# Redesigning a minibinder against Vibrio GspS-beta

The target is GspS-beta, a type II secretion system pilot lipoprotein from an unclassified Vibrio.

Target sequence: MTSLTRYTLLSLIAVFLFGCSGNTDKQRQIEAIAQHRATTLSNSLPIEHGPLTIMQAKAVGNSVQLMMIYNGEAASSAQQLLEGSIRYYCNNSEVKANLVHGVIYNIKLRSPRGKLLAERVITENSCAKKAE

Starting binder: PESAAELLARFRAAVRANDLPEIASYIDAYEYMVDRIEKDGAEPTDDEAAFFDEVLREYRRFRR

The two are predicted to dock like this:
């Protein structure tokens, strides 16, 4: 009788642990992809594209956060350049693969003194909506 | 809490020492500070602005 009771208690604990890990494992995979992408990209920074420079990439949960610095003179051009960058990322094969896995990108465009000029979140769905 | 002047002095010391990993780590401090200032609706002080300029200049120089 004592052996059955012990196995029952162990089974209940194992079921709770296993059940909790299912959704957590998927989230951990997405977070690991985001972290790996942010780390890999950070090793190549800074990256300059005209007046835009990517200065930082970091993982925040499921997201790769990019900080871009706009070195141009006209603030009105900053949003237009960011929309062009979004188009570029939506068509990039590595970014598309990460979006399909559930990673998102958050792009913050700042002046050199740190003023936030624009911010955009890129998801698989938002890239589909950008197709006109 | 470390003032912007103290942070700037530490950064300048890292630049003088040519400590590339240490210098590169200050981009995280840059991002944290600009995000905080934006959330507070504030303007950077003179020391904060100097830190921002110097971090961006030095980081670009060491990363090409």
């Amino acid at each position: 009788m004592t052996s059955l009771t012990r196995y029952t208690l162990l089974s209940l604990i194992a079921v709770f642990l296993f059940g909790c890990s299912g959704n957590t494992d998927k989230q951990r995979q997405i977070e690991a992809i985001a972290q790996h992408r942010a780390t890999t990209l950070s090793n190549s920074l800074p990256i300059e594209h005209g007046p835009l420079t990517i200065m930082q990439a970091k993982a925040v949960g499921n997201s790769v956060q990019l900080m871009m610095i706009y070195n141009g003179e006209a603030a009105s051009s900053a949003q237009q350049l960011l929309e062009g960058s979004i188009r570029y990322y939506c068509n990039n094969s590595e970014v598309k693969a990460n979006l399909v896995h559930g990673v998102i990108y958050n792009i913050k465009l700042r002046s050199p003194r740190g003023k936030l000029l624009a911010e955009r979140v890129i998801t698989e769905n938002s890239c589909a909506k950008k197709a006109e | 809490p470390e003032s912007a002047a103290e942070l700037l002095a530490r950064f300048r010391a890292a630049v003088r020492a040519n400590d590339l990993p240490e210098i590169a780590s200050y981009i995280d401090a840059y991002e944290y500070m600009v995000d905080r200032i934006e959330k507070d609706g504030a303007e950077p002080t003179d020391d904060e602005a100097a830190f921002f300029d110097e971090v961006l200049r030095e980081y670009r120089r060491f990363r090409r």

Nothing here comes from experiment: both the structures and the effects on binding are computed.

## Phe52Leu and Leu56Phe

What happens when a phenylalanine and a leucine trade places on binder helix 3?

Computed binding goes up, and this design becomes the incumbent, the base for further changes. Leu52 still rests against target Arg113. Phe56 keeps the leucine's contacts with target Met55, Ile69 and Pro112 and also reaches Asn71. The ring may fill this largely nonpolar patch better, though either change could be responsible.

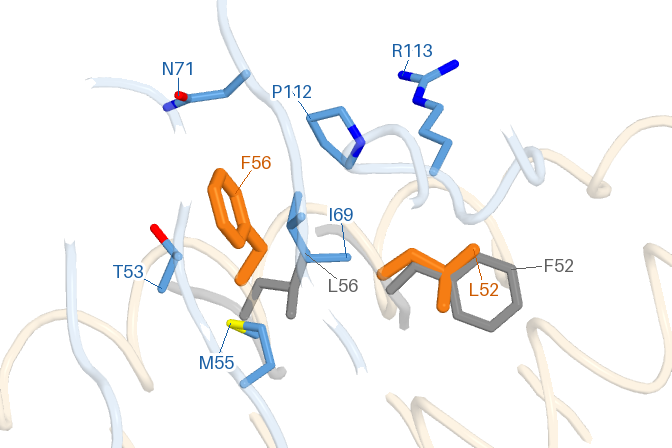
Phe52Leu and Leu56Phe near target Met55, Ile69, Pro112 and Arg113, with old side chains gray, new ones orange and target residues blue. Dashes in these pictures mark polar contacts in a single prediction; only those that persist from model to model count as bonds in the text.

## Glu38Leu and Asp53Glu

Does it pay to remove an acid from helix 2 and lengthen one on helix 3?

Predicted affinity is lower, so the incumbent stays. Leu38 touches target Gly114, giving up the glutamate's salt bridge to Arg110 and contact with Leu116. Glu53 still pairs with target Arg113 and adds a backbone hydrogen bond to Pro112. The whole binder shifts too, obscuring the cause.

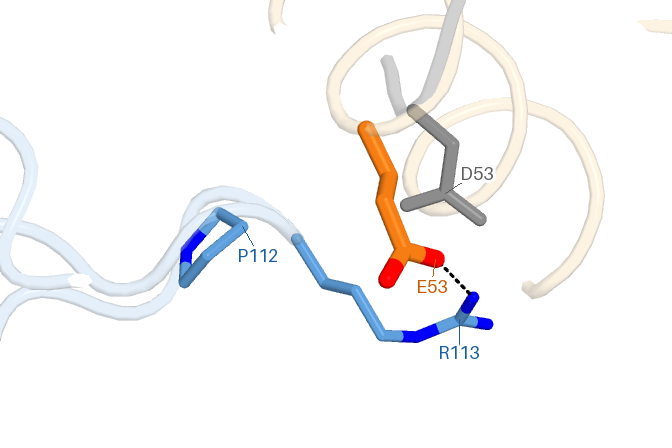
Asp53Glu beside target Pro112 and Arg113.

## Arg64Gln

What if the binder's last residue becomes glutamine?

Computed binding is about level, and the change is not kept. Gln64 lets go of target Ser44, while binder Arg63 trades its salt bridge with target Glu48 for contacts with Pro46 and the Leu45 backbone. These gains and losses may cancel.

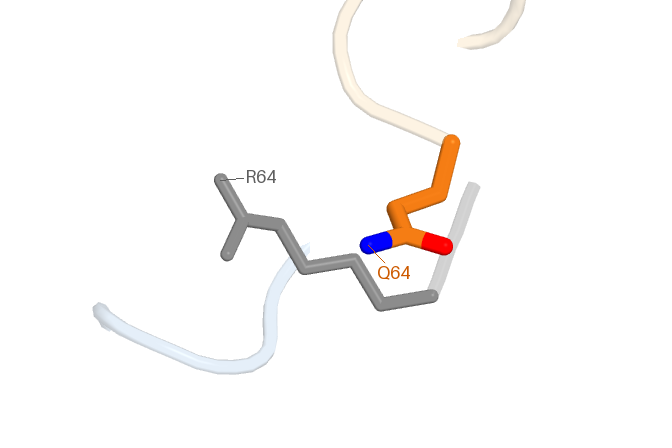
Arg64Gln, with the old binder overlaid on the new pose.

## Phe62Arg

How does a charge fare in place of a ring near the end of helix 3?

This is a far poorer predicted binder and is discarded. Phe62 lies against target Pro46, whereas arginine finds no lasting partner. Aromatic rings stack well on proline, so losing that pairing plausibly matters. Binder Asp35 also loses its salt bridge to target Lys108.

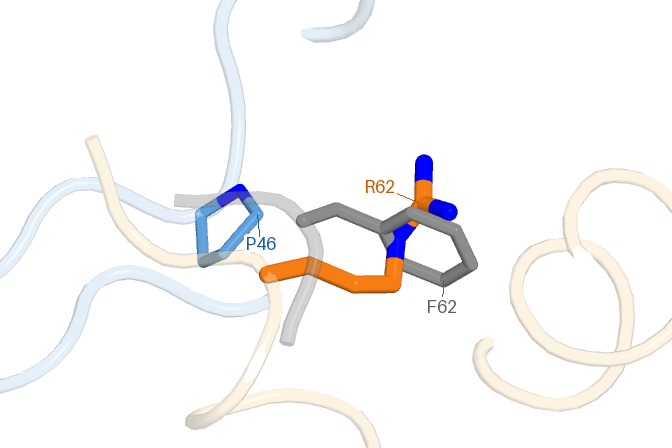
Phe62Arg beside target Pro46.

## Phe56Arg

What does the same replacement do midway along helix 3?

Computed binding goes down sharply, leaving the incumbent in place. Phe56 covers target Met55, Ile69, Asn71 and Pro112, but with arginine the binder cannot be placed reliably. Burying a charge among mostly nonpolar groups is the likely problem.

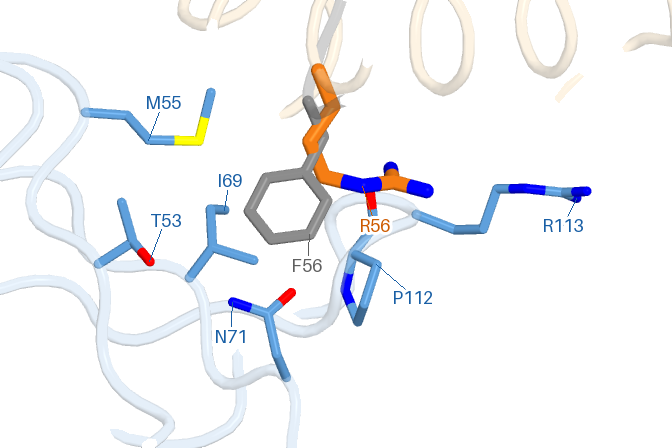
Phe56Arg near target Met55, Ile69, Asn71 and Pro112.

## Tyr59Trp and Arg60Glu

What follows from a bigger ring and a reversed charge on helix 3?

The pair gives lower predicted affinity and is dropped. Trp59 keeps target Pro46 but loses the tyrosine's packing and hydrogen bond with Met55. Arg60 pairs with target Glu48; Glu60 puts a like charge beside it, although it hydrogen bonds to Asn71. Repulsion, the lost contacts and an accompanying shift of the binder could all contribute.

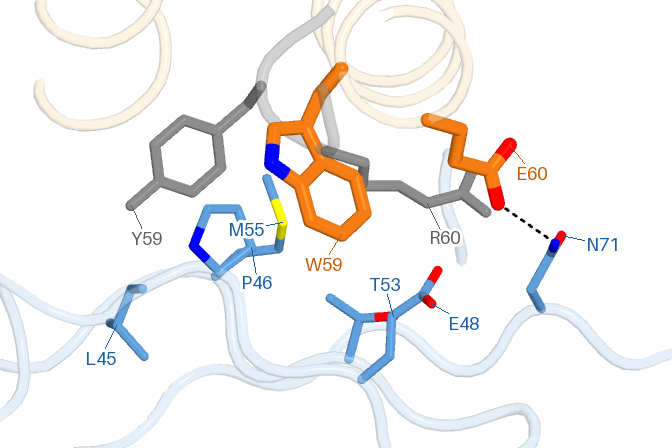
Tyr59Trp and Arg60Glu near target Pro46, Glu48, Met55 and Asn71.

## Asp53Asn and Tyr59Phe

What if helix 3 keeps its shape but loses a charge and a hydroxyl?

Computed binding goes down, and neither change is kept. Asn53 contacts target Pro112 instead of pairing with Arg113. Phe59 still touches target Pro46 and Met55 but cannot hydrogen bond to the Met55 backbone. Binder Asp28 and Tyr30 lose hydrogen bonds too, so the cost may be shared.

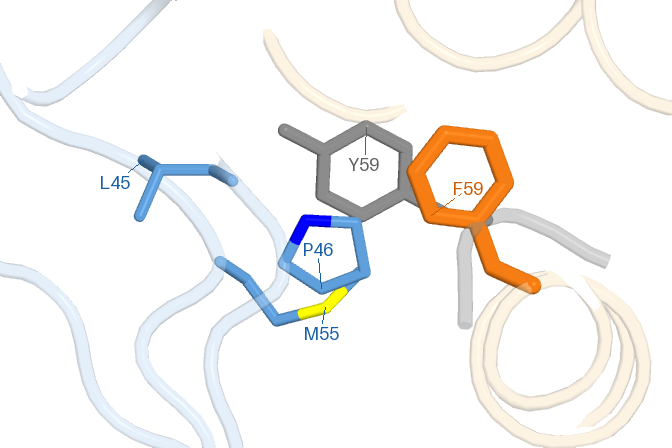
Tyr59Phe beside target Leu45, Pro46 and Met55.

## Tyr30Leu and Asp35Ser

How does helix 2 respond to two smaller side chains?

Predicted affinity is much lower, and the incumbent stands. There, Tyr30 lies on target Met67 and Ile69 and hydrogen bonds to the Pro112 backbone, while Asp35 pairs with target Lys108 and Arg110. The variant has no trustworthy bound arrangement, perhaps because leucine lacks the ring and hydroxyl and serine lacks the charge.

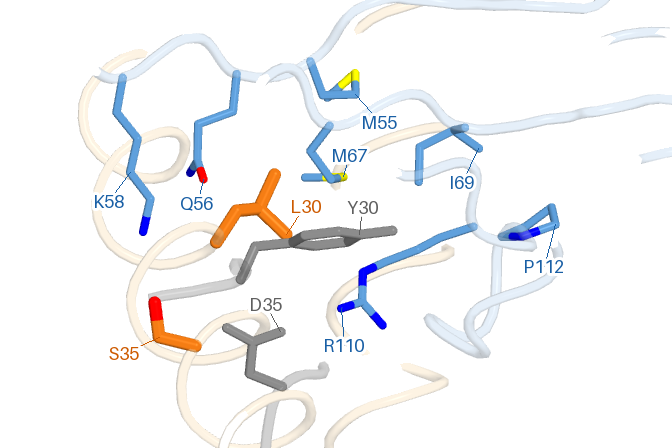
Tyr30Leu and Asp35Ser near target Met67, Ile69, Arg110 and Pro112.

## Asp53Glu and Phe56Arg

Does arginine at position 56 behave differently with a longer acid nearby?

The design is again a far poorer predicted binder and is rejected. The contacts of Asp53 with target Arg113 and of Phe56 with the Met55 patch give way to an uncertain placement. Phe56Arg has this effect alone, so the step says little about Glu53.

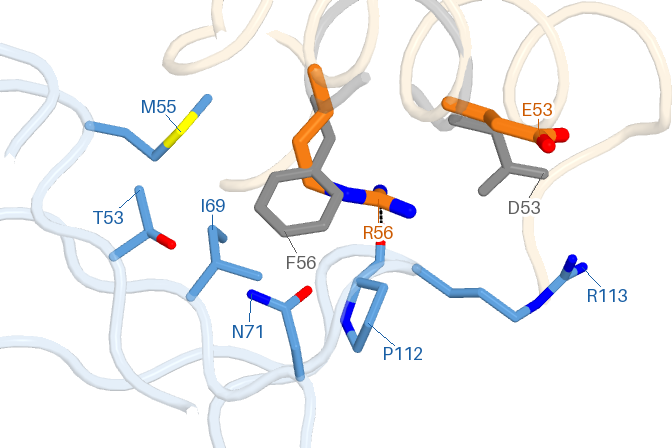
Asp53Glu and Phe56Arg near target Met55, Ile69, Pro112 and Arg113.

## Arg60Lys

Can lysine stand in for arginine on helix 3?

Computed binding goes down, so arginine stays. Lys60 preserves the salt bridge to target Glu48 and leans against that residue, but loses the contact with Thr53. Arginine's broad, flat tip may offer something beyond charge.

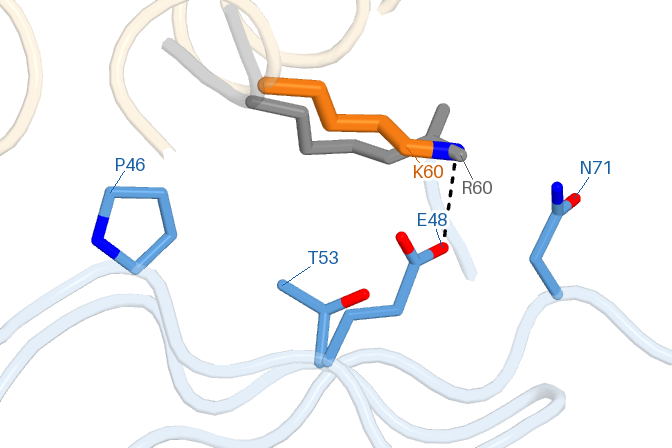
Arg60Lys near target Glu48 and Thr53.

## Tyr30Ser and Tyr59Phe

What comes of replacing a tyrosine on each of helices 2 and 3?

Predicted affinity is far lower, and the pair is set aside. Ser30 only grazes target Met67, losing Ile69 and Pro112. Phe59 adds target Leu45 but forfeits the Met55 hydrogen bond, and binder Ala49 and Asp53 part from target Arg113. Both steps that remove Tyr30 show large drops, suggesting that it matters, though neither isolates it.

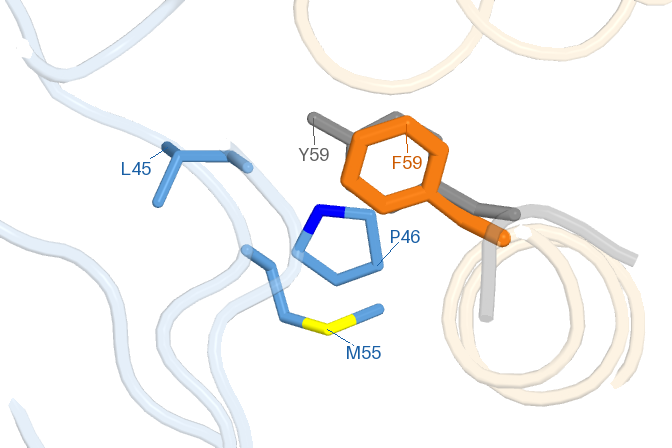
Tyr59Phe with target Leu45, Pro46 and Met55.

## Ala49Glu

What does an added acid do early in helix 3?

Computed binding goes down steeply, and alanine is retained. Glu49 keeps the alanine's contact with target Arg113 and even adds a salt bridge to it, while binder Asp35 loses its bridge to target Lys108. These contacts do not explain so large a drop.

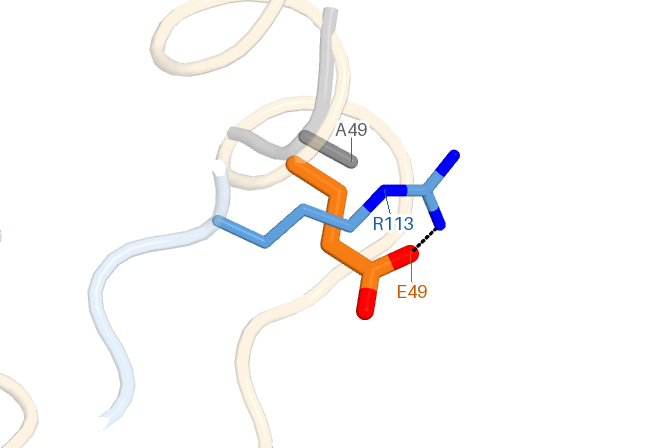
Ala49Glu beside target Arg113.

## Ala24Arg

What does a long, basic side chain do early in helix 2?

It makes a better predicted binder, the new incumbent. Ala24 has no consistent contact, but Arg24 reaches the backbone of target Leu45 with a hydrogen bond. Binder Arg64 also gains a backbone hydrogen bond to target Glu48. Both may secure this edge of the interface.

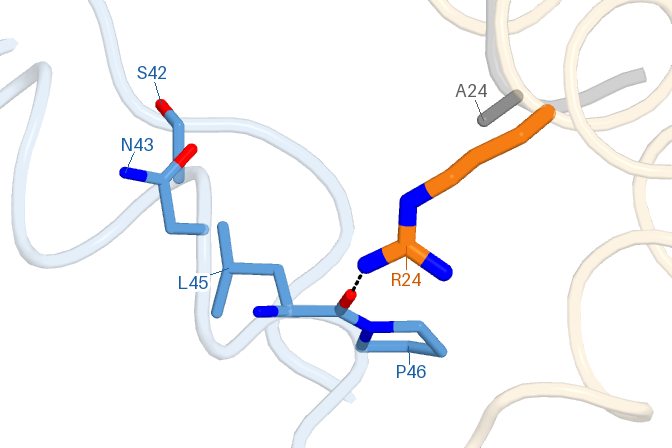
Ala24Arg near target Ser42, Asn43, Leu45 and Pro46.

## Phe62Met and Arg63Tyr

What if the aromatic ring moves from helix 3 into the binder's tail?

Predicted affinity is much lower, so the incumbent holds. Met62 loses the phenylalanine's contact with target Pro46. Tyr63 takes up that proline but gives up the arginine's salt bridge to target Glu48, and binder Arg64 loses its backbone hydrogen bonds. The relocated ring apparently cannot compensate.

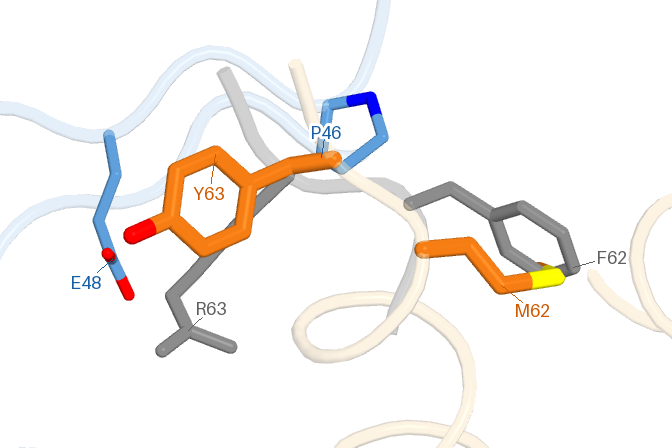
Phe62Met and Arg63Tyr near target Pro46 and Glu48.

## Glu38Ser and Arg64Gln

How do neutral replacements on helix 2 and the tail compare?

Computed binding is essentially unchanged, and neither is adopted. Glu38 pairs with target Lys108 and Arg110, whereas Ser38 merely brushes Arg110, Gly114 and Leu116. Gln64 keeps target Ser44 and Pro46 but loses the backbone bond to Glu48. The lost interactions may be worth little, since water competes for polar groups.

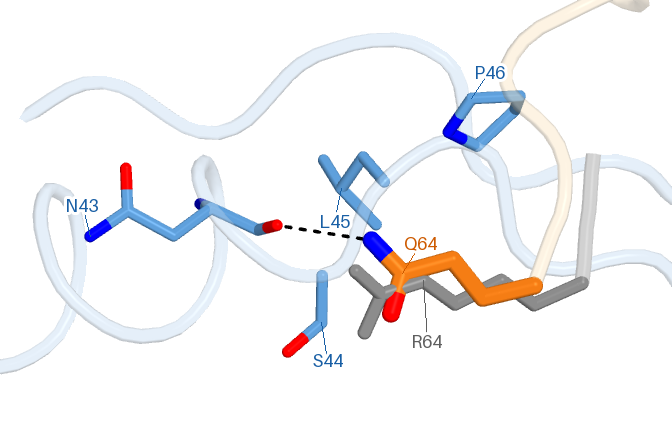
Arg64Gln near target Asn43, Ser44, Leu45 and Pro46.

## Leu20Ile and Glu31Ala

What if helix 2 swaps a leucine for its isomer and trims a glutamate?

Predicted affinity is higher, and both changes join the incumbent. Neither residue at position 20 steadily touches the target. Ala31 keeps target Met67 but loses the glutamate's contact with Gln56 and salt bridge to Lys58. The contacts do not explain the gain; alanine may avoid partly burying a charge, or Ile20 may act within the binder.

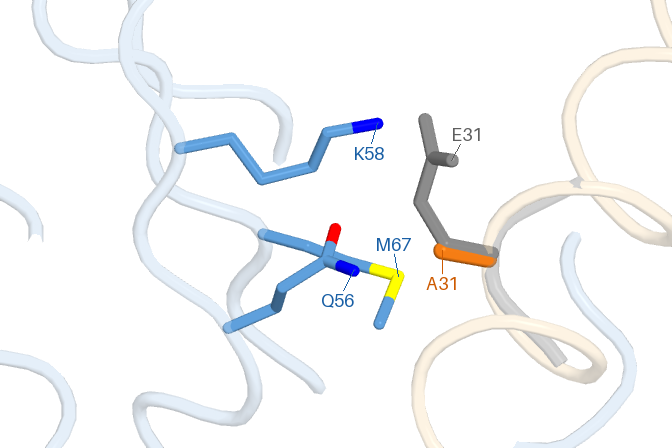
Glu31Ala near target Gln56, Lys58 and Met67.

## The final design

The best design carries Leu20Ile, Ala24Arg, Glu31Ala, Phe52Leu and Leu56Phe, and is a far better predicted binder than the start.

Final sequence: PESAAELLARFRAAVRANDIPEIRSYIDAYAYMVDRIEKDGAEPTDDEAAFLDEVFREYRRFRR

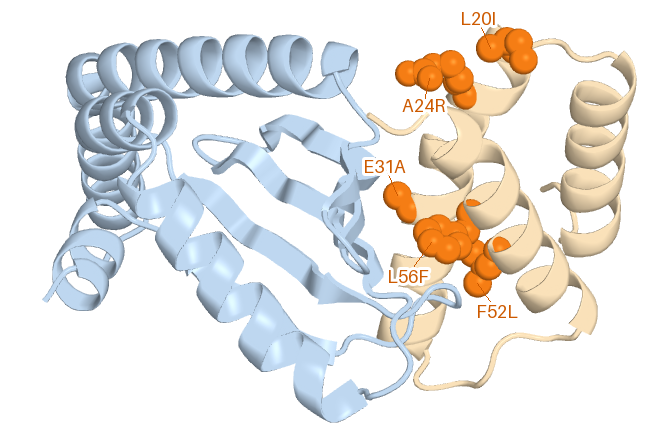
The final complex, with the target pale blue, the binder pale orange and side chains that differ from the start as orange spheres.

## What GspS-beta wants from a binder

The predictions favor aromatic binder residues over the target's Pro46, Met55, Met67, Ile69 and Pro112. The evidence is clearest for Phe56 and Phe62. Tyr30 and Tyr59, which also hydrogen bond to the target backbone, are supported only by paired changes.

Around this core, they favor binder Arg24 reaching target Leu45, and arginine over lysine at position 60, opposite target Glu48. Paired changes also support Leu52 and Asp53 beside target Arg113, and a small residue at position 31. Binder positions 38 and 64 appear tolerant.

The predictions argue against arginine at 56 or 62, glutamate at 49 and, less directly, a smaller residue at 30. An added salt bridge alone does not ensure higher computed affinity.